Student: The target is the probable nicotinate-nucleotide adenylyltransferase from Clostridium acetobutylicum, and the binder is a nanobody.
Target sequence: MKKKAIFGGTFNPIHNAHLNIAAKSIEKLQLDELIFVPSGNPPHKSEKGIAPAELRYEMVKEAIKDNCKFRIDDYEIKKKGISYTYETLEHFSRSQKDVDWFFIAGLDSLMDLDKWRNVNTILSLCKFIVFNRSGYNKSQVLEQKEYLEKKYINNIVFLDIKPIDISSTIIRQKIRENEYIGDLVPEKIYDIIKKNKLYV
Starting nanobody sequence: QVQLVESGGGLVRTGGSLRLSCAASGSIYRVQRMKWYRQAPGLQREWIATIYINGLVLYASSVEGRFTGSRENEETVYLYLNNLEPEDTAVYYCEVSLFGDLENYWGQGTQVTVSS

The two are predicted to dock like this:
């Protein structure tokens, strides 16, 4: 029996806070593997500055290359249409059967979870793991937690990880403003961003 | 503390059938899924089936088509063992995961013996 996590996201770009959450997840949940699943068609069609899916995948792949417990999967990139998390979980559950699944989510995902499709399917197939991040106070989080626990199967587990104050939005803004980002991403990711003139 | 009790094991002839049950008790949390494993003497434990509360059932290829998992209620599952062969002789274990709990819990096992 194996314990595996899915870390879904746009990764636009992947950054050091993502990598810290992934590493702490391995440690705190005693995972055998953590699988990064970059989105192919993010739900915000009007959002500007989204790098091509292939480059986002390449950046994640390079960022995790030296960690033997990290994997990447292109399921959502190869999929036509909108990627729904319940379909991703069904796919992984059927393809890897003797696995206890965890889904790694940030507070933004928790706040939007009631807008996701087939939430009870998601919560039936995995433990929904939530980490702290900047931008939400404790009362907001508690209200959302209580709301979701009344509406859905209760399979949401909070893990206390010290947040690192990095976001993809801040990185993209700094690049547009010609500000230094070298401490926010691994050096190889910064090189890819510069080479391909991303987020300018 | 969660307690798991397996039952329904016994001696059966080749080609026969048994129904195993697993009941969870003592939890304030609902059962997310129950798994069945088996271990024959001298062999490693083998995953057999997973039964989720949402109705999804997954089977190992070694038993698919002969074994059927079902859920009776939130705390009890069955494993129907059909067309049994001597190679199915093992101790059968149940393991449970609860909603909101990171710990998994094991039963003591029930012996299944298939005679020729």
């Amino acid at each position: 029996m194996k314990k595996k996590a899915i870390f879904g996201g746009t990764f636009n770009p992947i950054h050091n806070a993502h990598l810290n959450i992934a590493a702490k997840s391995i440690e705190k949940l005693q995972l055998d593997e953590l699988i990064f699943v970059p989105s192919g068609n993010p739900p915000h069609k009007s959002e500007k500055g989204i790098a091509p899916a292939e480059l986002r995948y390449e950046m994640v792949k390079e960022a995790i290359k030296d960690n033997c417990k990290f994997r990447i999967d292109d399921y959502e990139i190869k999929k036509k249409g909108i990627s729904y998390t319940y379909e991703t979980l069904e796919h992984f559950s059927r393809s890897q059967k003797d696995v206890d699944w965890f889904f790694i989510a940030g507070l933004d995902s928790l706040m939007d979870l009631d807008k996701w499709r087939n939430v009870n399917t998601i919560l039936s197939l995995c433990k929904f793991i939530v980490f702290n991040r900047s931008g939400y106070n404790k009362s907001q989080v508690l209200e959302q937690k209580e709301y979701l626990e009344k509406k859905y199967i209760n399979n949401i587990v909070f893990l206390d990880i010290k947040p690192i104050d990095i976001s993809s939005t801040i990185i993209r803004q700094k690049i547009r403003e010609n500000e230094y980002i070298g401490d926010l991403v691994p050096e190889k990711i910064y090189d890819i961003i510069k080479k391909n003139k991303l987020y300018v | 503390q969660v307690q798991l009790v397996e039952s329904g094991g016994g001696l059966v002839r080749t080609g026969g059938s048994l129904r195993l049950s697993c009941a969870a008790s003592g939890s304030i949390y609902r059962v997310q899924r129950m798994k069945w494993y088996r271990q024959a003497p001298g062999l490693q434990r083998e995953w057999i089936a997973t039964i989720y509360i949402n109705g999804l059932v997954l089977y190992a290829s070694s038993v698919e088509g002969r074994f059927t998992g079902s859920r009776e209620n939130e705390e009890t599952v069955y494993l129907y063992l059909n067309n049994l062969e001597p190679e199915d002789t093992a101790v059968y274990y149940c393991e449970v995961s609860l909603f909101g709990d990171l710990e998994n819990y094991w039963g003591q096992g029930t012996q299944v013996t298939v005679s020729s």
Residues are numbered sequentially along each chain. Structures and effects alike are computed: each effect is read from a structure prediction model's view of the interface, and no experiment has confirmed any of them.

Student: The first reference is the starting design. Its Leu56, in CDR2, only grazes the target's Arg94 and Leu125. Is the L56F variant an improvement over the reference for binding the target?

Tutor: No, it's predicted to be on par, so the reference keeps Leu56. Phe56 makes fuller contact with the same two target residues, probably because its ring is larger, but that earns nothing in the prediction.

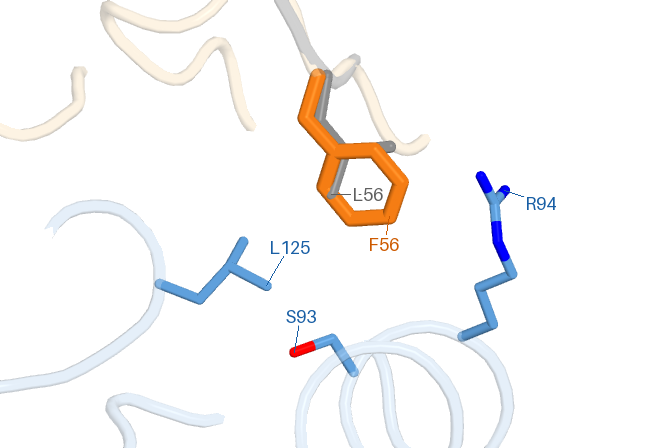
L56F beside the target's Ser93, Arg94 and Leu125, with the old side chain gray, the new one orange and the target's residues blue. These views use one predicted model apiece and draw its polar contacts as dashes; the discussion ignores those that don't recur across predictions.

Student: Next is I53T, also in CDR2. Ile53 has only a marginal contact with the target's Ser124. Is this variant predicted to be an improvement on the reference?

Tutor: Yes, a predicted improvement, and Thr53 joins the reference. Its contact with Ser124 is as marginal as before, so the contacts don't explain the gain.

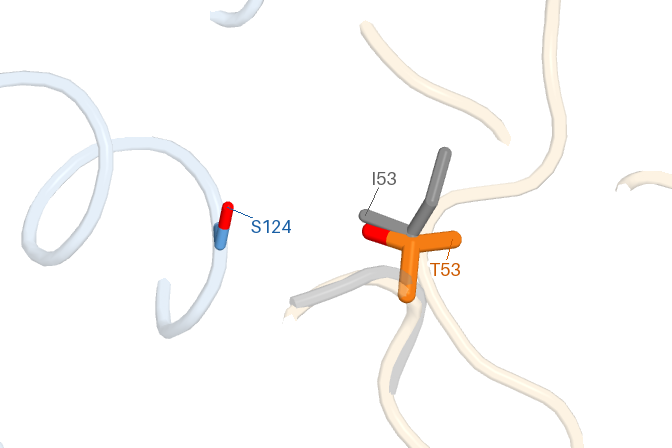
I53T near the target's Ser124.

Student: Now two changes together, Q32Y + F99L. In CDR1, the side chain of Gln32 hydrogen-bonds to the target's Lys127 and Asn155 and to the backbone of Ser124. In CDR3, Phe99 packs against the target's Ile153 and Asn155. Does the pair disrupt the binder's association with the target?

Tutor: Yes, association is predicted to be severely disrupted, and neither change is kept. Tyr32 lies against Ser124, Cys126, Lys127 and Asn155 and hydrogen-bonds to the backbone of Leu125 and Cys126, while Leu99 still covers Ile153 and Asn155. The binder's Ser97 also loses its hydrogen bond to Lys127. Losing Gln32's bonds to Lys127 and Asn155 may be the cost, but the pair alone can't say which change is to blame.

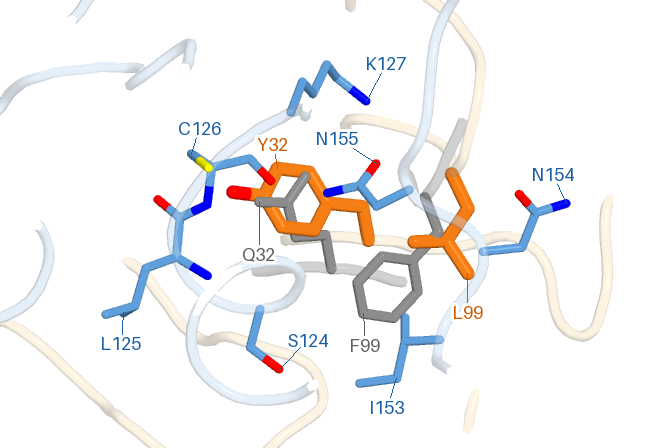
Q32Y and F99L among the target's Ser124, Leu125, Cys126, Lys127, Ile153, Asn154 and Asn155.

Student: Take S97Q in CDR3, where Ser97 hydrogen-bonds to the target's Lys127. Judge the variant: does binding to the target drop?

Tutor: Yes, it's predicted to drop, so Ser97 stays. Gln97 still rests against Lys127 but no longer hydrogen-bonds to it. The longer side chain may simply suit this spot less well. A new hydrogen bond from the backbone of the binder's Tyr59 to the target's Lys97 doesn't make up for it.

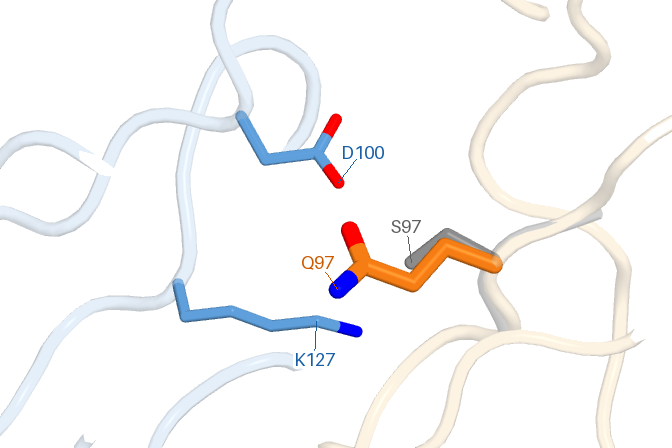
S97Q near the target's Asp100 and Lys127.

Student: Gly100 in CDR3 has no side chain, but its backbone hydrogen-bonds to the target's Asn155. Is the G100D variant an improvement over the reference?

Tutor: No, it's predicted to be a large step backward, and Gly100 remains. Asp100 in the binder hydrogen-bonds to the target's Asn154, but the backbone bond to Asn155 is gone, and so are Gln32's bonds to Lys127 and Asn155. The added charged side chain probably disturbs this close contact.

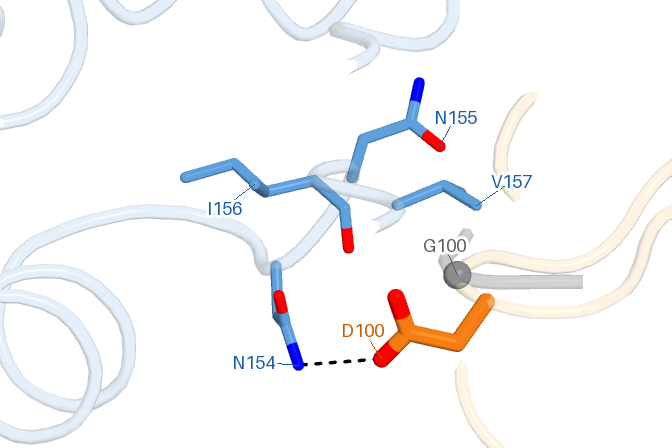
G100D near the target's Asn154, Asn155, Ile156 and Val157.

Student: The neighboring change is D101W. The binder's Asp101 touches the target through its backbone, which hydrogen-bonds to Lys127. Is this one predicted to be an improvement?

Tutor: No, a predicted step backward, so Asp101 stays. Trp101 keeps that backbone bond, and Gly100 even gains a backbone-to-backbone bond with the target's Asn154. The contacts therefore don't account for the loss.

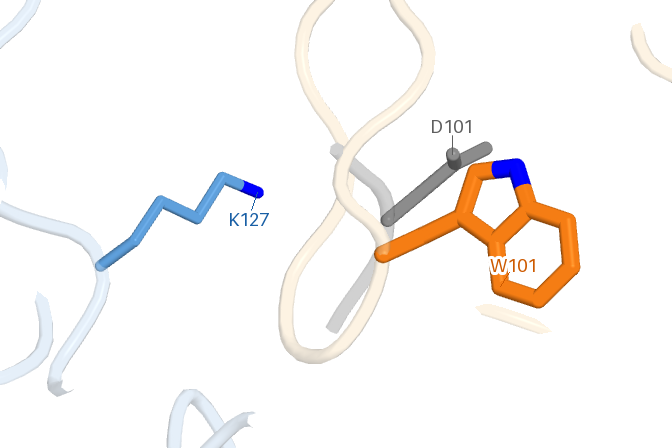
D101W near the target's Lys127.

Student: Back in CDR2, Asn54 packs against the target's Ser124. Does N54H disrupt the binder's association with the target?

Tutor: No, association is predicted to be promoted, and His54 enters the reference. It covers both Ser124 and Leu125, and the binder's Phe99 now reaches Ser124 too. The broader aromatic ring is a likely reason.

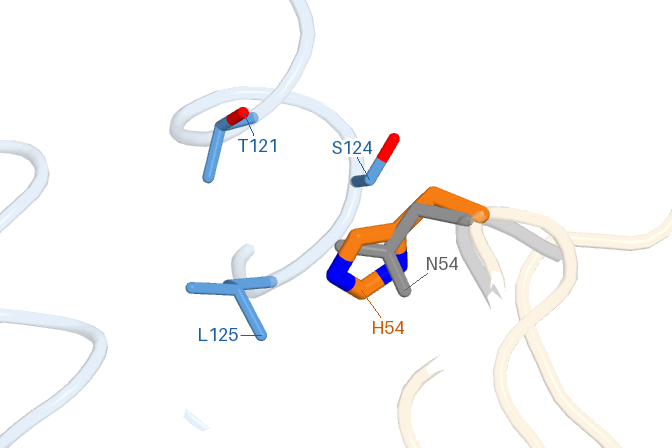
N54H near the target's Thr121, Ser124 and Leu125.

Student: M34F + V57I changes two residues, in CDR1 and CDR2, neither of which has a lasting contact with the target. Judge the variant: does binding drop?

Tutor: No, it's predicted to hold steady, and the reference is unchanged. Phe34 and Ile57 don't touch the target either. Swapping one hydrophobic residue for another away from the interface plausibly matters little.

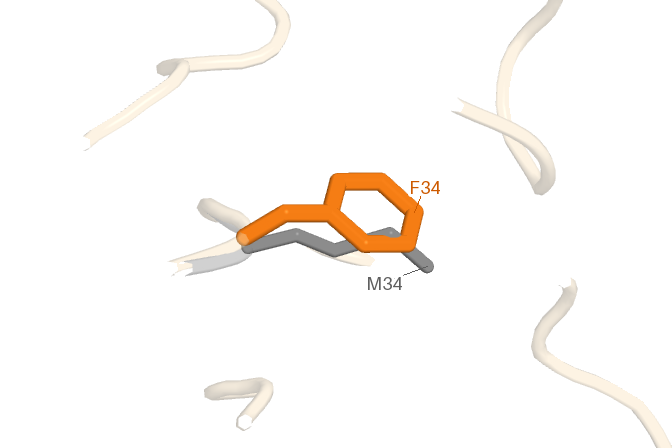
M34F, with no target residue close enough to be drawn.

Student: With His54 in place, Thr53 has no lasting contact with the target. Is the T53I variant, which restores the original residue, an improvement over the reference?

Tutor: No, it's predicted to be on par, so Thr53 stays for now. Ile53 finds no steady contact either, which fits the lack of effect.

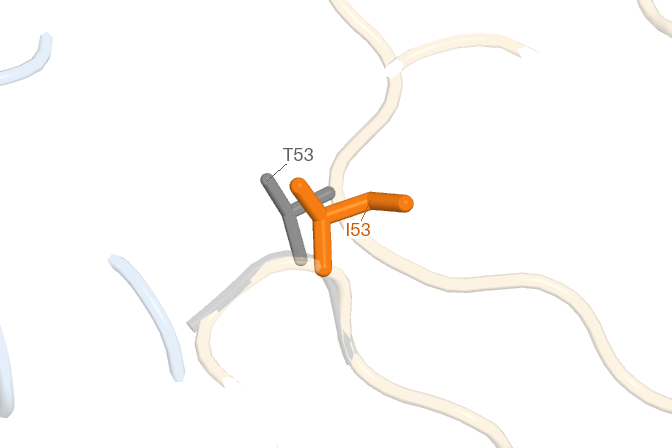
T53I, with no target residue close enough to be drawn.

Student: Then consider T53I + F99L. Thr53 is still without a steady contact, while Phe99 packs against the target's Ser124, Ile153 and Asn155. Is the pair predicted to be an improvement on the reference?

Tutor: Yes, a predicted improvement, and both changes are carried forward. Ile53 now packs on Ser124, Leu99 keeps Ile153 and Asn155, and His54 hydrogen-bonds to Ser124 through both backbone and side chain. T53I made no difference alone, so the gain depends on F99L, either by itself or in combination. Perhaps the smaller Leu99 lets CDR2 settle closer to Ser124.

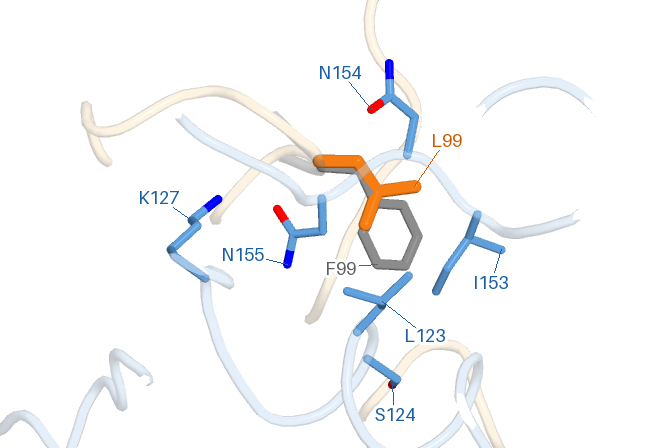
F99L among the target's Leu123, Ser124, Lys127, Ile153, Asn154 and Asn155.

Student: In this new reference, His54 packs on Ser124 and Leu125 as well as making those two hydrogen bonds. Does H54N, a return to the original residue, disrupt association?

Tutor: No, association is predicted to be unaffected, and His54 stays. Asn54 keeps only the packing on Ser124, and Gln32 loses its bond to Asn155, yet the prediction barely responds. Histidine's earlier advantage seems to depend on the residues around it.

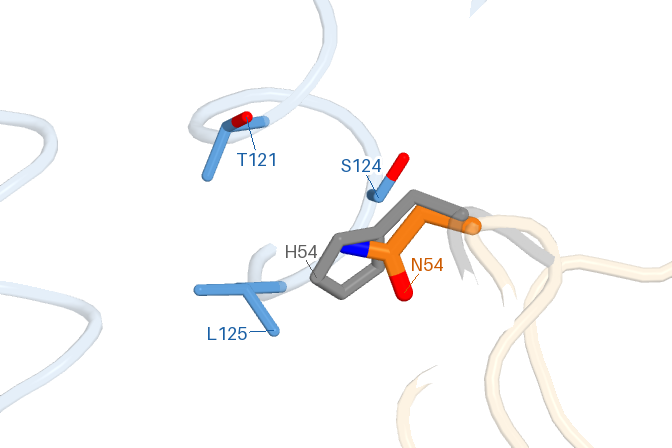
H54N near the target's Thr121, Ser124 and Leu125.

Student: What about G100Q? The backbone of Gly100 now hydrogen-bonds to both Asn154 and Asn155 of the target. Judge the variant: does binding drop?

Tutor: No, it's predicted to hold steady, so Gly100 is kept. Gln100 packs on Asn154 and hydrogen-bonds to it, and its backbone still bonds to Asn155. Keeping that last bond, which G100D lost, may be why this side chain is tolerated.

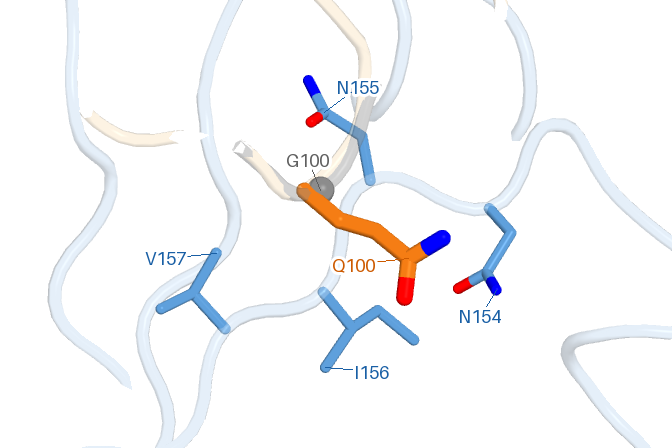
G100Q near the target's Asn154, Asn155, Ile156 and Val157.

Student: L58H + E95F pairs CDR2 with CDR3. Leu58 packs on the target's Arg94, and Glu95 sits near Asp100, a residue of like charge. Is this variant an improvement over the reference?

Tutor: No, it's predicted to be a large step backward, and both changes are dropped. His58 lies on Ser93 and Lys97, and Phe95 on Met1. Phe95 removes the like charge, but the binder's Asn104 loses its hydrogen bond to Asp100. The two effects can't be separated here, though a polar residue replacing a greasy one at 58 is a plausible part of the cost.

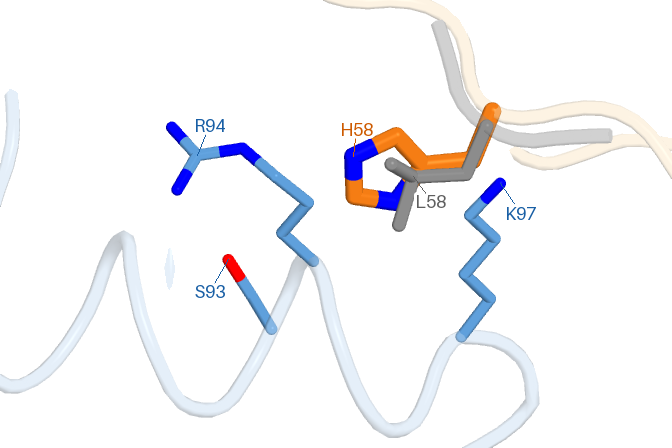
L58H near the target's Ser93, Arg94 and Lys97.

Student: L99P + G100H alters neighbors in CDR3. Leu99 packs on the target's Ile153 and Asn155, and Gly100 makes its two backbone bonds to Asn154 and Asn155. Is the pair predicted to be an improvement?

Tutor: No, a large predicted step backward, so Leu99 and Gly100 stay. Pro99 touches only Asn154. His100 packs on and hydrogen-bonds to Asn154 and bonds to the backbone of Ile156, but both of Gly100's backbone bonds are lost. Proline's rigidity may contribute, though the pair doesn't isolate it.

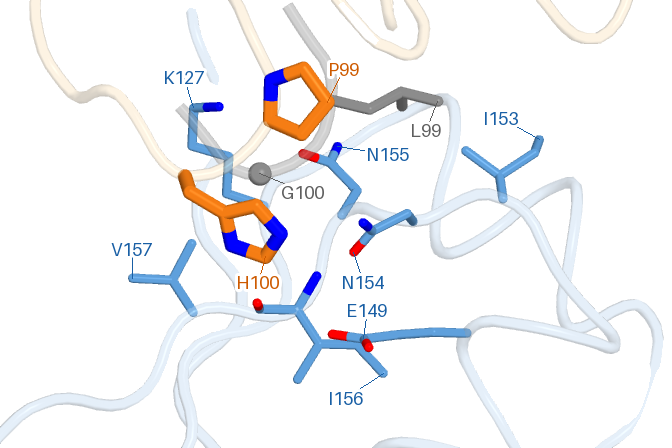
L99P and G100H among the target's Lys127, Glu149, Ile153, Asn154, Asn155, Ile156 and Val157.

Student: Q32M + L56R comes next. Gln32 has its hydrogen bonds to Lys127, Asn155 and the backbone of Ser124, and Leu56 still only grazes Arg94 and Leu125. Does the pair disrupt association?

Tutor: Yes, association is predicted to be severely disrupted, and the reference stands. Met32 packs on Leu125, Cys126 and Lys127 but makes none of those bonds. Arg56 hydrogen-bonds to Ser93, yet sits near the target's Arg94, where like charges should repel. Either change could be responsible.

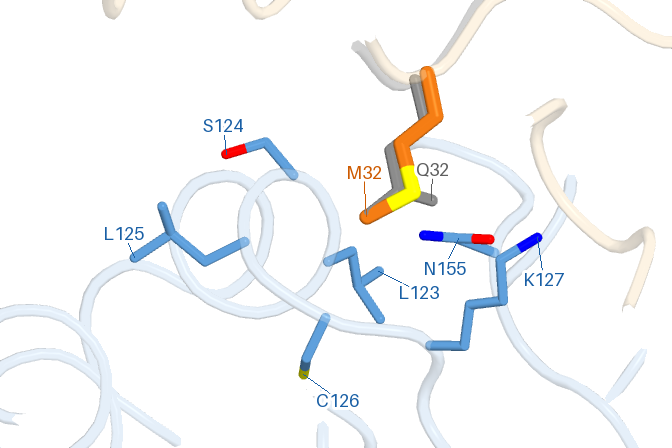
Q32M among the target's Leu123, Ser124, Leu125, Cys126, Lys127 and Asn155.

Student: L58E changes Leu58 alone, the residue that packs on Arg94. Judge the variant: does binding drop?

Tutor: Yes, it's predicted to drop sharply, so Leu58 stays. Glu58 moves to Lys97, and His54 loses its backbone bond to Ser124. Even an opposite charge nearby doesn't rescue it, perhaps because this position favors a hydrophobic side chain.

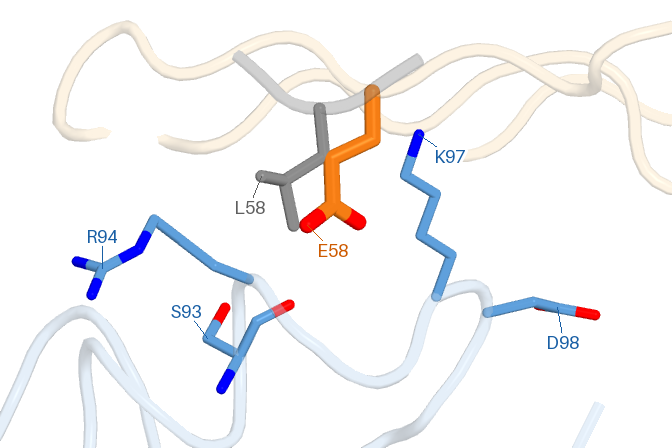
L58E near the target's Ser93, Arg94, Lys97 and Asp98.

Student: T50E + S97W joins a CDR2 change to one in CDR3. Thr50 just grazes the target's Lys97, and Ser97 hydrogen-bonds to Lys127. Is the variant an improvement over the reference?

Tutor: No, it's predicted to be on par, and neither change is adopted. Trp97 covers Asp100, Phe102 and Lys127, while Glu50 sits near Asp98, a like charge. The broad aromatic contact may offset that repulsion and the lost hydrogen bond, but the pair can't show it.

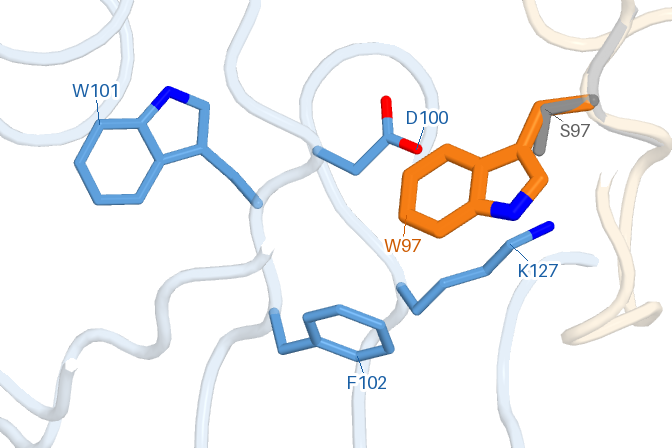
S97W near the target's Asp100, Trp101, Phe102 and Lys127.

Student: Q32M can also be taken alone, giving up Gln32's bonds to Lys127, Asn155 and the backbone of Ser124. Is it predicted to be an improvement?

Tutor: No, a predicted step backward, so Gln32 stays. Met32 packs on Leu125, Cys126 and Lys127, but Ile53 and His54 lose contacts with Ser124. A greasy side chain probably can't replace the amide's hydrogen bonds. The drop is smaller than with L56R alongside, which suggests that Arg56 does harm of its own.

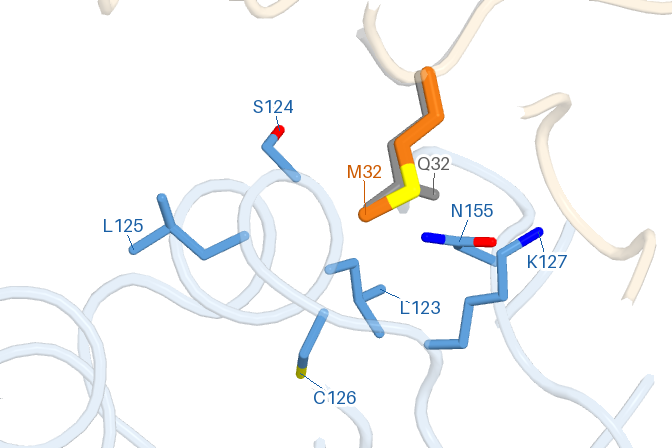
Q32M among the target's Leu123, Ser124, Leu125, Cys126, Lys127 and Asn155.

Student: Which design is best overall?

Tutor: The reference set by T53I + F99L. Position 53 is back to its original Ile, so it differs from the start only by N54H + F99L, and it is predicted to be far better.
Best design sequence: QVQLVESGGGLVRTGGSLRLSCAASGSIYRVQRMKWYRQAPGLQREWIATIYIHGLVLYASSVEGRFTGSRENEETVYLYLNNLEPEDTAVYYCEVSLLGDLENYWGQGTQVTVSS

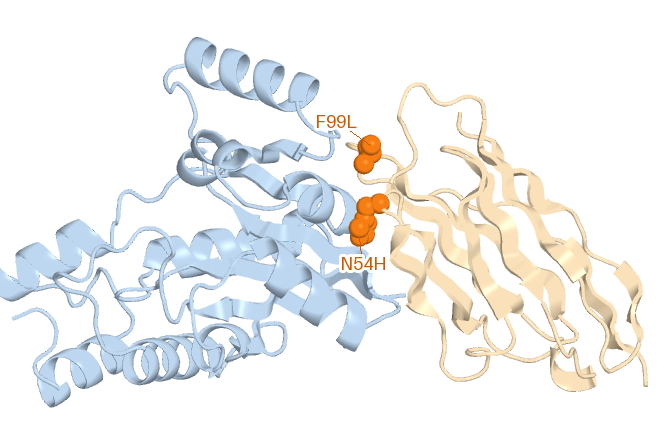
The whole final complex, target pale blue and binder pale orange, with the side chains that differ from the start as orange spheres.

Student: So what does this target want from a binder?

Tutor: The predictions favor a polar amide at 32, bonding to Lys127, Asn155 and the Ser124 backbone; Met is worse, and Tyr was poor in a pair. Arg33 and Lys35 form salt bridges with the target's Asp98 and Asp100, so positive charge looks suitable there, though neither was varied.

In CDR2, position 58 favors a hydrophobic residue such as Leu over Glu, and probably over His. Position 54 accepts His or Asn, and 53 accepts Ile or Thr, with preferences that shift with the surroundings. At 56, Leu and Phe do equally well, but Arg near the target's Arg94 looks risky.

In CDR3, Ser97 is preferred to Gln, while Trp is tolerated at least alongside T50E. Leu99 suits the patch at Ile153 and Asn155, and Pro there is doubtful. Position 100 takes Gly or Gln but not Asp, and what seems to matter is the backbone bond to Asn155. Asp101 is better than Trp. Leu102, never varied, packs on the target's Leu29 and Val157, so a hydrophobic residue makes sense there.

Above all, avoid trading an established hydrogen bond for mere bulk, or adding charge without checking what it displaces.